# Interface edits in a minibinder against a TTC21A/21B ARM repeat domain-containing protein

Target, tetratricopeptide repeat protein 21A/21B N-terminal ARM repeat domain-containing protein: MKYTIVDCSYKMDNINEKIAKSSIHYYCLKGLYRTMESLSVEAQRMFPSNQIYSFYFGLSMAFQDRFQEAIRELDRCTNDRDLVLGSILALIYSHQKCQTIGLF

Starting binder, 84 residues: MRRRRRRRRRRRIIRRLIRRAIRVLKRIWKEAKESGDEEKKKKLREFVRQSGFSDIVLDVVKDLAKDDESDEELAKELKELFKR

Modelled complex:
Amino acid sequence: MKYTIVDCSYKMDNINEKIAKSSIHYYCLKGLYRTMESLSVEAQRMFPSNQIYSFYFGLSMAFQDRFQEAIRELDRCTNDRDLVLGSILALIYSHQKCQTIGLF
Amino acid sequence: MRRRRRRRRRRRIIRRLIRRAIRVLKRIWKEAKESGDEEKKKKLREFVRQSGFSDIVLDVVKDLAKDDESDEELAKELKELFKR
């Protein structure tokens, strides 16, 4: 299952990337965000032309409450037509949490 | 004082992001309807539901419904898509 509807990676996947995306998705669903982060960074190194792994990296940091790091990474993902919605939603989430969210 | 200024700046950033999300949602939905791509609609719903962004998306759709009469029907369709 994919994290973005407009992600064109489903159309252009090779077997190695399909495994990487499935693994990243699995750990995200399990709430294992440090492992999700590590896999995303590794996938970036292996497939540097595919920005989806930068998006996954940013998303993993947002779910770890590392909002400023997530914002920095996700801002770079809003230039991709297939990642723009997911990136904007994750940015809104991160900025809302940065507002000393404590007990709003 | 500095906390107040930071809070105001962040609210402006969030507002800007919400407006951009509205434009992107309109584009994606129009493309999905014109192409009849129901799988794209399903993937969008699943992403929002699983990511926990449902409330953010519903707020974006609520703001969309405030803009224009022509957008009201679109807002209704998007609300139905993201209902639980």

The site was a mostly helical surface with a hydrophobic centre, including target F55, L59, F63, L85, I88, L89, I92 and Y93. Target T78 and R81 formed one polar edge, and H95, Q96 and Q99 another. Binder helix 1 ran between these edges, while F47 on helix 2 and F53, I56 and V57 on helix 3 lay against the centre.

All structures and outcomes described here were computed, and none was measured. Each design was made from and compared with the best binder so far, called the template. Edits always refer to binder residues.

1. In terms of binding, R20→L + V24→Y + F53→I was predicted to make the binder far inferior to the template. No reliable pose emerged. In the template, binder R20 hydrogen-bonded to target T78, V24 lay against target V84 and L85, and F53 sat among target L59, F63, L89, A90 and Y93. Leucine cannot make that hydrogen bond and isoleucine lacks the broad ring, so either loss may have mattered.

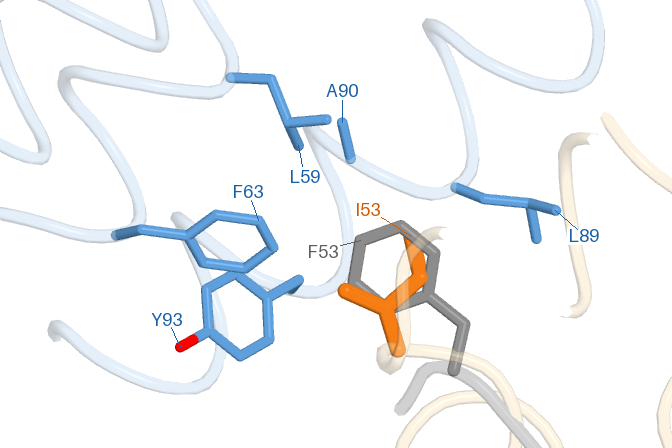
F53→I with target L59, F63, L89, A90 and Y93, the old side chain in gray, the new in orange and the target residues in blue. Dashes in these pictures mark polar contacts in a single prediction; a bond that most other predictions lack is treated as absent in the text.

2. The modelled outcome of L25→T + E31→P + E46→M was a greatly destabilized complex. Binder T25 only grazed target L85, where leucine had packed, and P31 lost the salt bridge to target R81. Position 46 had no stable contact either way. The pose shifted, and binder R20 lost a hydrogen bond to target T78. Proline may also have distorted helix 1.

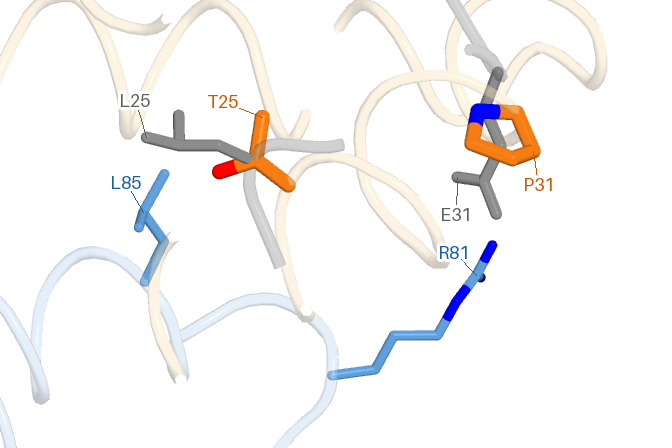
L25→T and E31→P with target R81 and L85.

3. As a result of R10→K + R84→A, predicted affinity was lost. Binder R10 had hydrogen-bonded to target H95 and packed along H95, C98 and Q99, whereas lysine made only glancing contact there. Binder loop position 84 had no steady contact before or after, so the missing guanidinium group at position 10 seemed the likelier cause.

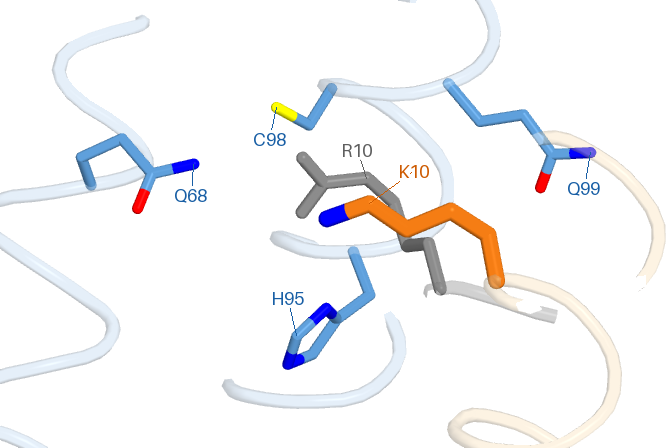
R10→K with target Q68, H95, C98 and Q99.

4. The computed affinity of the L17→H + L44→M + E46→P variant was lower than the template's. On helix 1, histidine kept leucine's contacts with target L91 and I92 but lost I88, perhaps because a polar ring suited this aliphatic patch poorly. On helix 2, M44 stayed marginal to target L85, and P46 reached target C8. The binder shifted, and its R20 lost the hydrogen bond to the backbone of target T78.

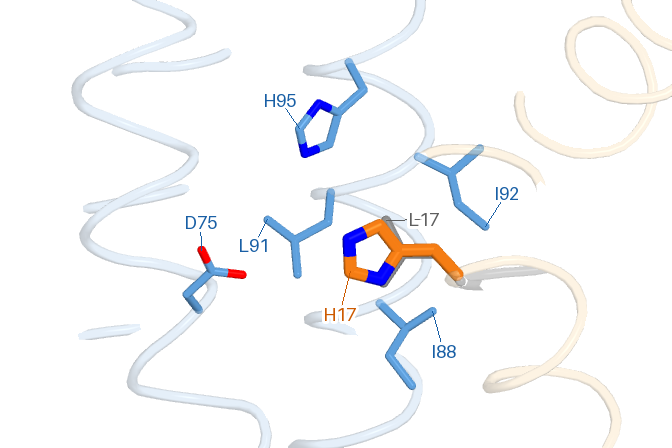
L17→H with target D75, I88, L91, I92 and H95.

5. For binding the target, R20→N + A21→M + R27→L was predicted to be far inferior to the template. The binder could not be placed with confidence. Along helix 1, R20 had bonded to target T78, A21 had skimmed target I88, and R27 had rested on target R81. Asparagine may have been too short to replace arginine, or methionine too bulky to replace alanine.

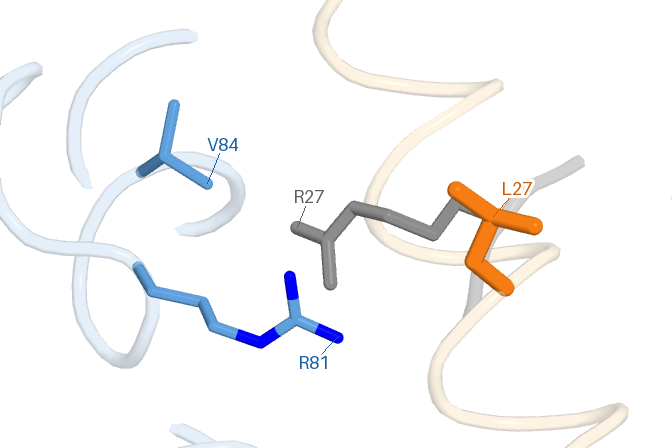
R27→L with target R81 and V84, the variant laid onto the template's pose.

6. The predicted outcome of I14→V + L25→I + S51→T was a more stable complex. On helix 2, T51 packed against target F63, which serine had only brushed, plausibly through its added methyl group. Binder V14 kept target Q96 but released H95, and I25 stayed on target L85, now joined by binder L44. Binder R20 lost one hydrogen bond to target T78 but kept the one to its backbone. No edit could be credited alone, and all three entered the new template.

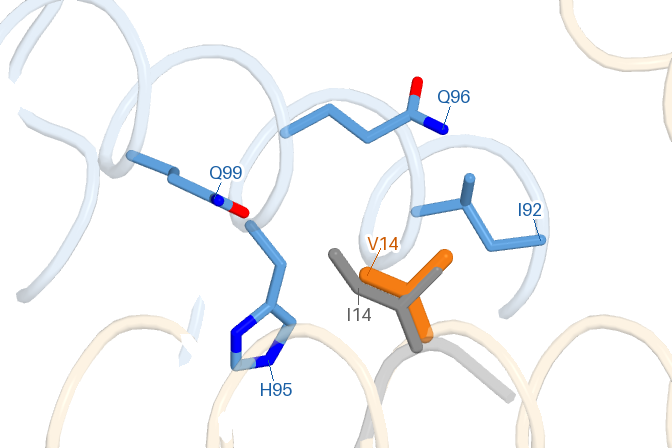
I14→V with target I92, H95, Q96 and Q99.

7. As a result of I18→K + F53→K, much predicted affinity was lost. Binder K18 packed against target I92, which isoleucine had hardly reached. K53, however, left the hydrophobic pocket around target L59, F63 and L89 and merely grazed target L29. The cost of burying a charge probably kept it out.

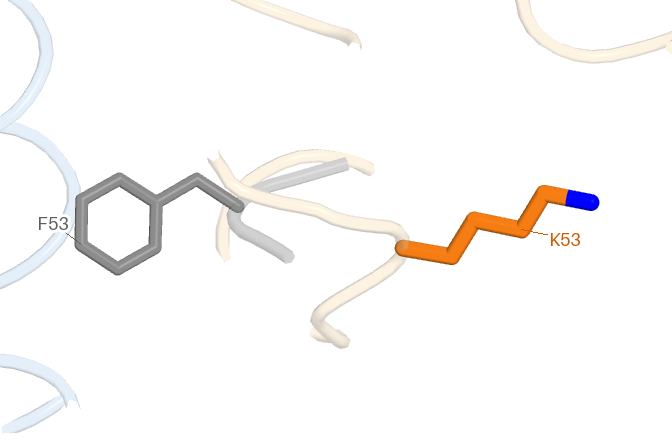
F53→K, with the old binder laid onto the new pose and no target residue near enough to draw.

8. The expected affinity of the R7→W + I13→Y + R27→L variant was far lower than the template's. On helix 1, W7 kept target Q99 and added L103, while Y13 stayed on target H95. L27 lost arginine's packing against target R81, although this also removed a pairing of like charges. These contacts did not explain so large a drop.

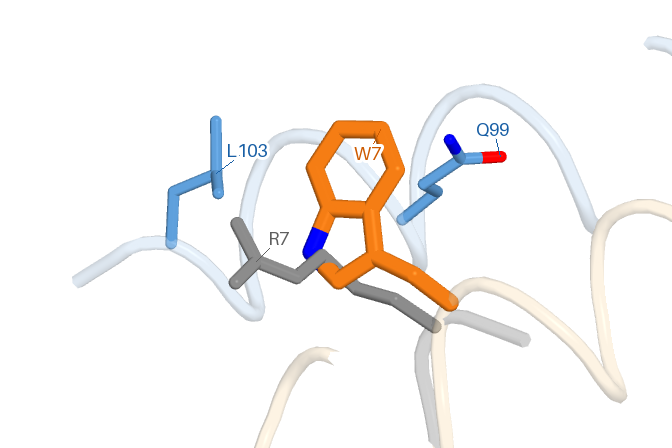
R7→W with target Q99 and L103.

9. In terms of binding, I18→E + Q50→L was predicted to make the binder superior to the template. On helix 2, leucine kept glutamine's contacts with target H25 and L29 and added C28, suggesting that this patch suited a nonpolar side chain. Binder position 18 remained peripheral, with glutamate lightly touching target I92 and Q96. Their contributions were not separated, and both edits were carried into the new template.

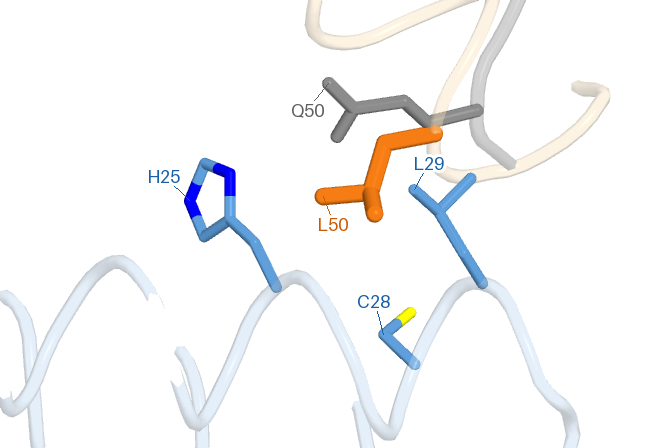
Q50→L with target H25, C28 and L29.

10. The computed outcome of I28→Q + E31→P + F47→L was a much less stable complex. Binder Q28 gained a hydrogen bond to the backbone of target R81, but P31 gave up the salt bridge to that residue, and binder R27 no longer rested on it. L47 retained target F55 and G86 but lost L89. The new bond apparently could not offset these losses.

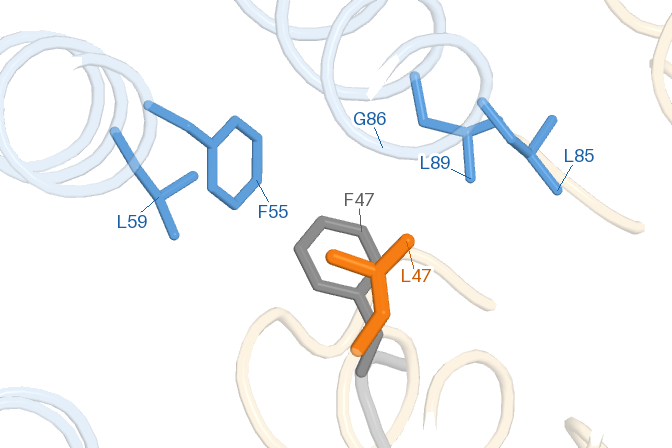
F47→L with target F55, L59, L85, G86 and L89.

11. With R10→P + R11→K + A21→D, predicted affinity fell sharply, and no dependable pose was found. Proline removed the side chain that had bonded to target H95 and may have disrupted helix 1. Aspartate put a charge where alanine had bordered hydrophobic target L85 and I88, a likely mismatch. Binder R11 had only skimmed target Q99.

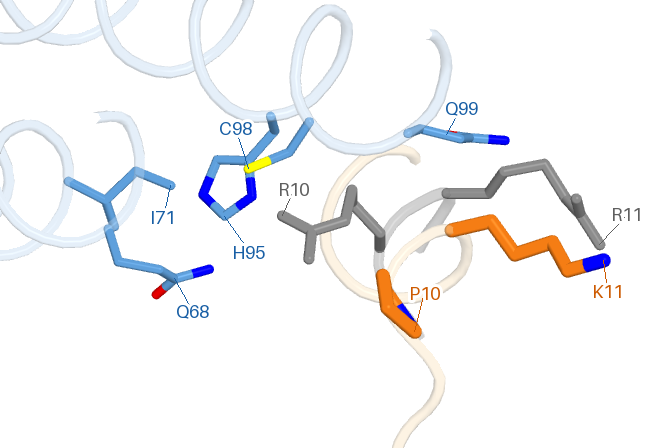
R10→P and R11→K with target Q68, I71, H95, C98 and Q99, the variant laid onto the template's pose.

12. The modelled affinity of the R10→A + R20→I variant was far below the template's. Its placement was uncertain. The two arginines had hydrogen-bonded to target H95 and the backbone of T78, at opposite edges of the site. Neither new side chain could do so, which may have left helix 1 without its polar anchors.

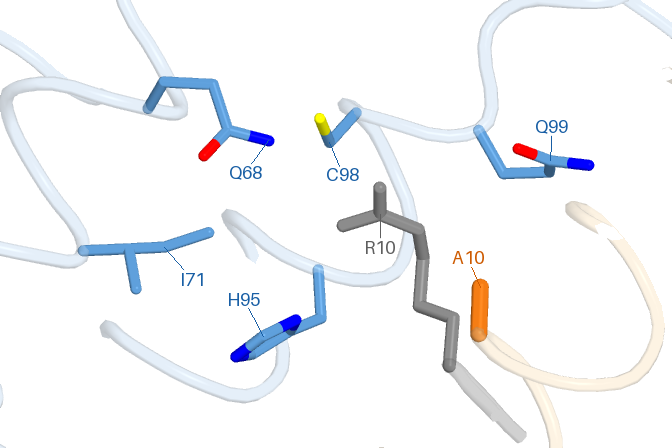
R10→A with target Q68, I71, H95, C98 and Q99.

13. For binding the target, R27→K + L50→Y + F53→Y was predicted to be far inferior to the template. Binder K27 lost target R81, and Y50 kept only a faint contact with target H25. Y53 made no stable contact, possibly because the pocket that held phenylalanine could not accommodate a hydroxyl. Binder L44, F47 and T51 also lost packing.

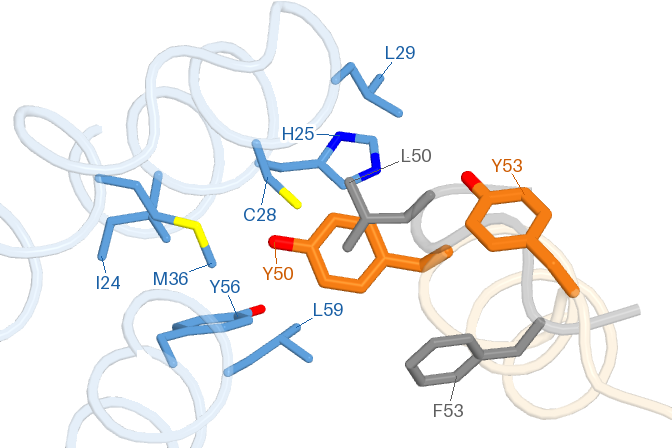
F53→Y and L50→Y with target I24, H25, C28, L29, M36, Y56 and L59.

14. The predicted outcome of I13→L + L44→M + F47→D was a destabilized complex. Binder L13 and M44 preserved the contacts with target H95 and L85, respectively. D47 lost the ring's packing against target F55, G86 and L89 and only brushed target D82. A small, charged side chain was probably a poor fit for that nonpolar surface.

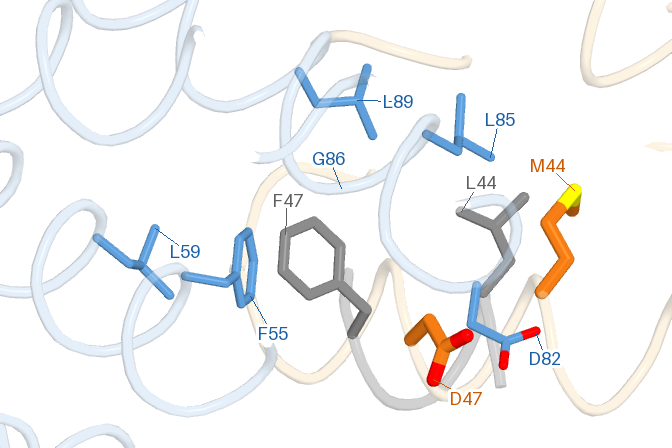
F47→D and L44→M with target F55, L59, D82, L85, G86 and L89.

15. As a result of A21→M + V57→A, computed affinity dropped steeply. Binder M21 reached target I88 and L89, where alanine had made little contact, while A57 on helix 3 lost valine's contact with target L89. Methionine may have crowded the interface, or alanine may have left a gap.

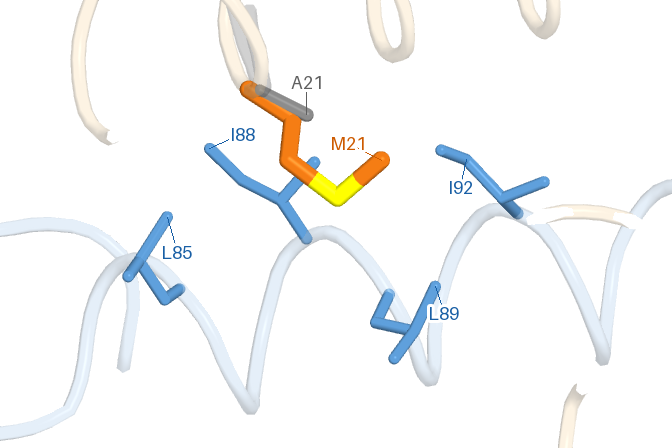
A21→M with target L85, I88, L89 and I92.

16. The expected affinity of the R49→E + F53→Q variant was much lower than the template's. Binder E49 settled against target L29, which arginine had only grazed, while binder L50 lost that contact. Q53 still met target L89 and Y93 but not L59, F63 or A90, suggesting that a polar amide could not fill the pocket as the ring had.

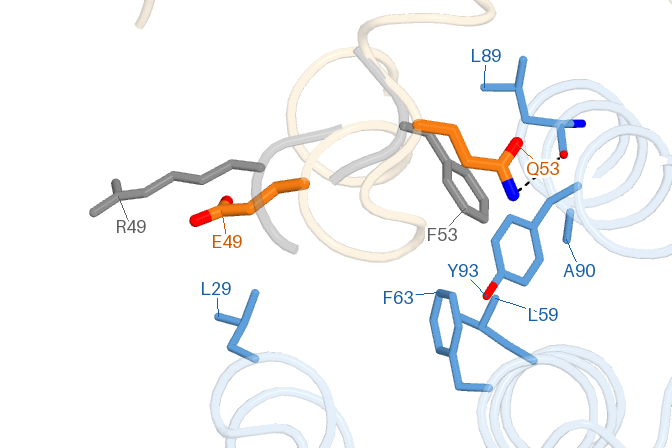
F53→Q and R49→E with target L29, L59, F63, L89, A90 and Y93.

17. In terms of binding, I13→Y + L50→M was predicted to leave the binder on par with the template, which was retained. Binder Y13 stayed on target H95, and M50 kept target H25 and C28 but lost L29. Both positions seemed to tolerate these largely nonpolar replacements, making I13→Y a less likely cause of the drop in design 8.

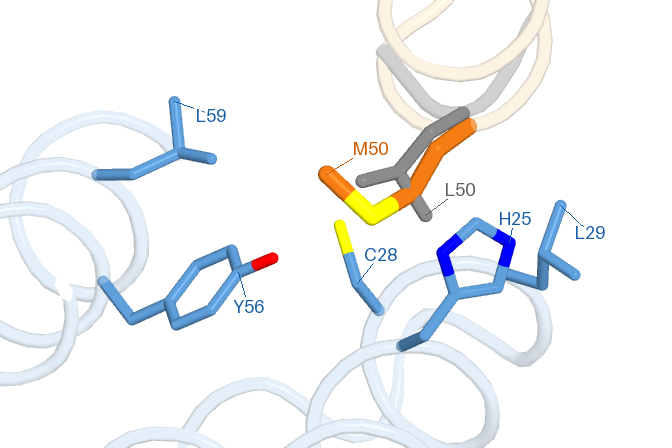
L50→M with target H25, C28, L29, Y56 and L59.

18. The modelled outcome of R20→T + A21→Y + F53→V was a strongly destabilized complex. Binder T20 lost the hydrogen bond to the backbone of target T78, and V53 kept none of the pocket contacts. Y21 packed against target L85, I88 and L89 in a shifted pose. As in design 15, added bulk at position 21 did not appear to compensate for losses elsewhere.

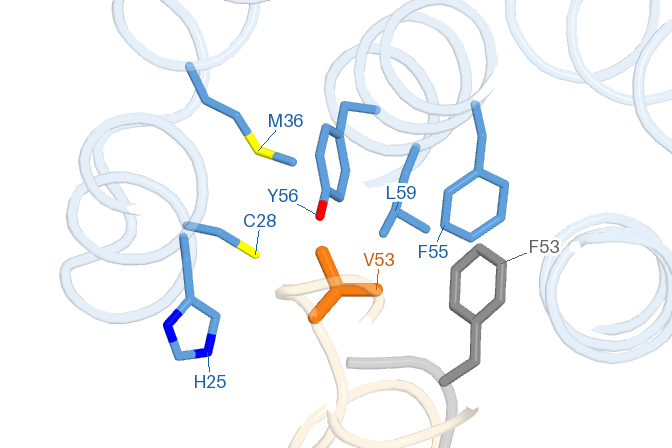
F53→V with target H25, C28, M36, F55, Y56 and L59, the old binder laid onto the new pose.

19. As a result of I25→A + E31→K + I56→L, a great deal of predicted affinity was lost. Binder A25 still met target L85, but K31 replaced the salt bridge to target R81 with a presumably repulsive like charge. L56 lost isoleucine's packing against target I92 and Y93, hinting that shape mattered there as well as hydrophobicity.

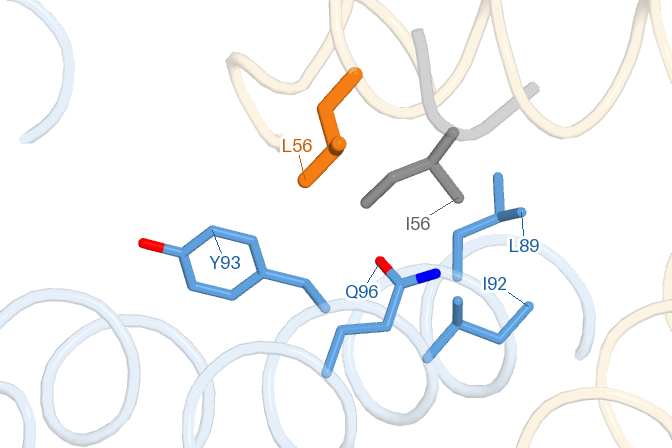
I56→L with target L89, I92, Y93 and Q96.

The best binder overall was design 9, carrying I14→V + I18→E + L25→I + Q50→L + S51→T. It was predicted to bind far better than the starting binder, with a confidently modelled interface.

Final binder: MRRRRRRRRRRRIVRRLERRAIRVIKRIWKEAKESGDEEKKKKLREFVRLTGFSDIVLDVVKDLAKDDESDEELAKELKELFKR

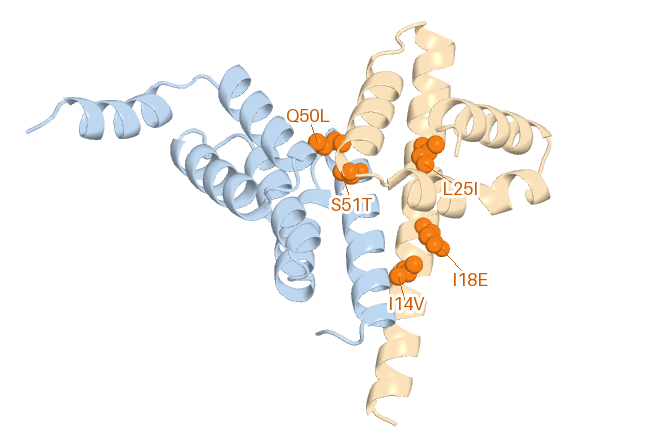
The final complex, with the target in pale blue, the binder in pale orange and the side chains that differ from the start as orange spheres.

Because edits always came in groups, the preferences of single positions remained inferences. At the hydrophobic centre, the predictions favored phenylalanine at binder positions 47 and 53, surrounded by aliphatic L17, V24, I25, L44, I56 and V57. Every design that replaced F53 fared far worse, even with tyrosine. On helix 2, they favored threonine at 51 against target L59 and F63, and leucine or methionine at 50 against target H25 and C28.

At the polar edges, the predictions favored binder R10 bonded to target H95, binder R20 bonded to the backbone of target T78, and binder E31 paired with target R81. They also favored keeping binder R27 despite its like charge, and a small alanine at 21. They disfavored designs with helical prolines, polar or charged replacements at binder positions 17, 47 or 53, bulk or charge at 21, or a positive charge at 31.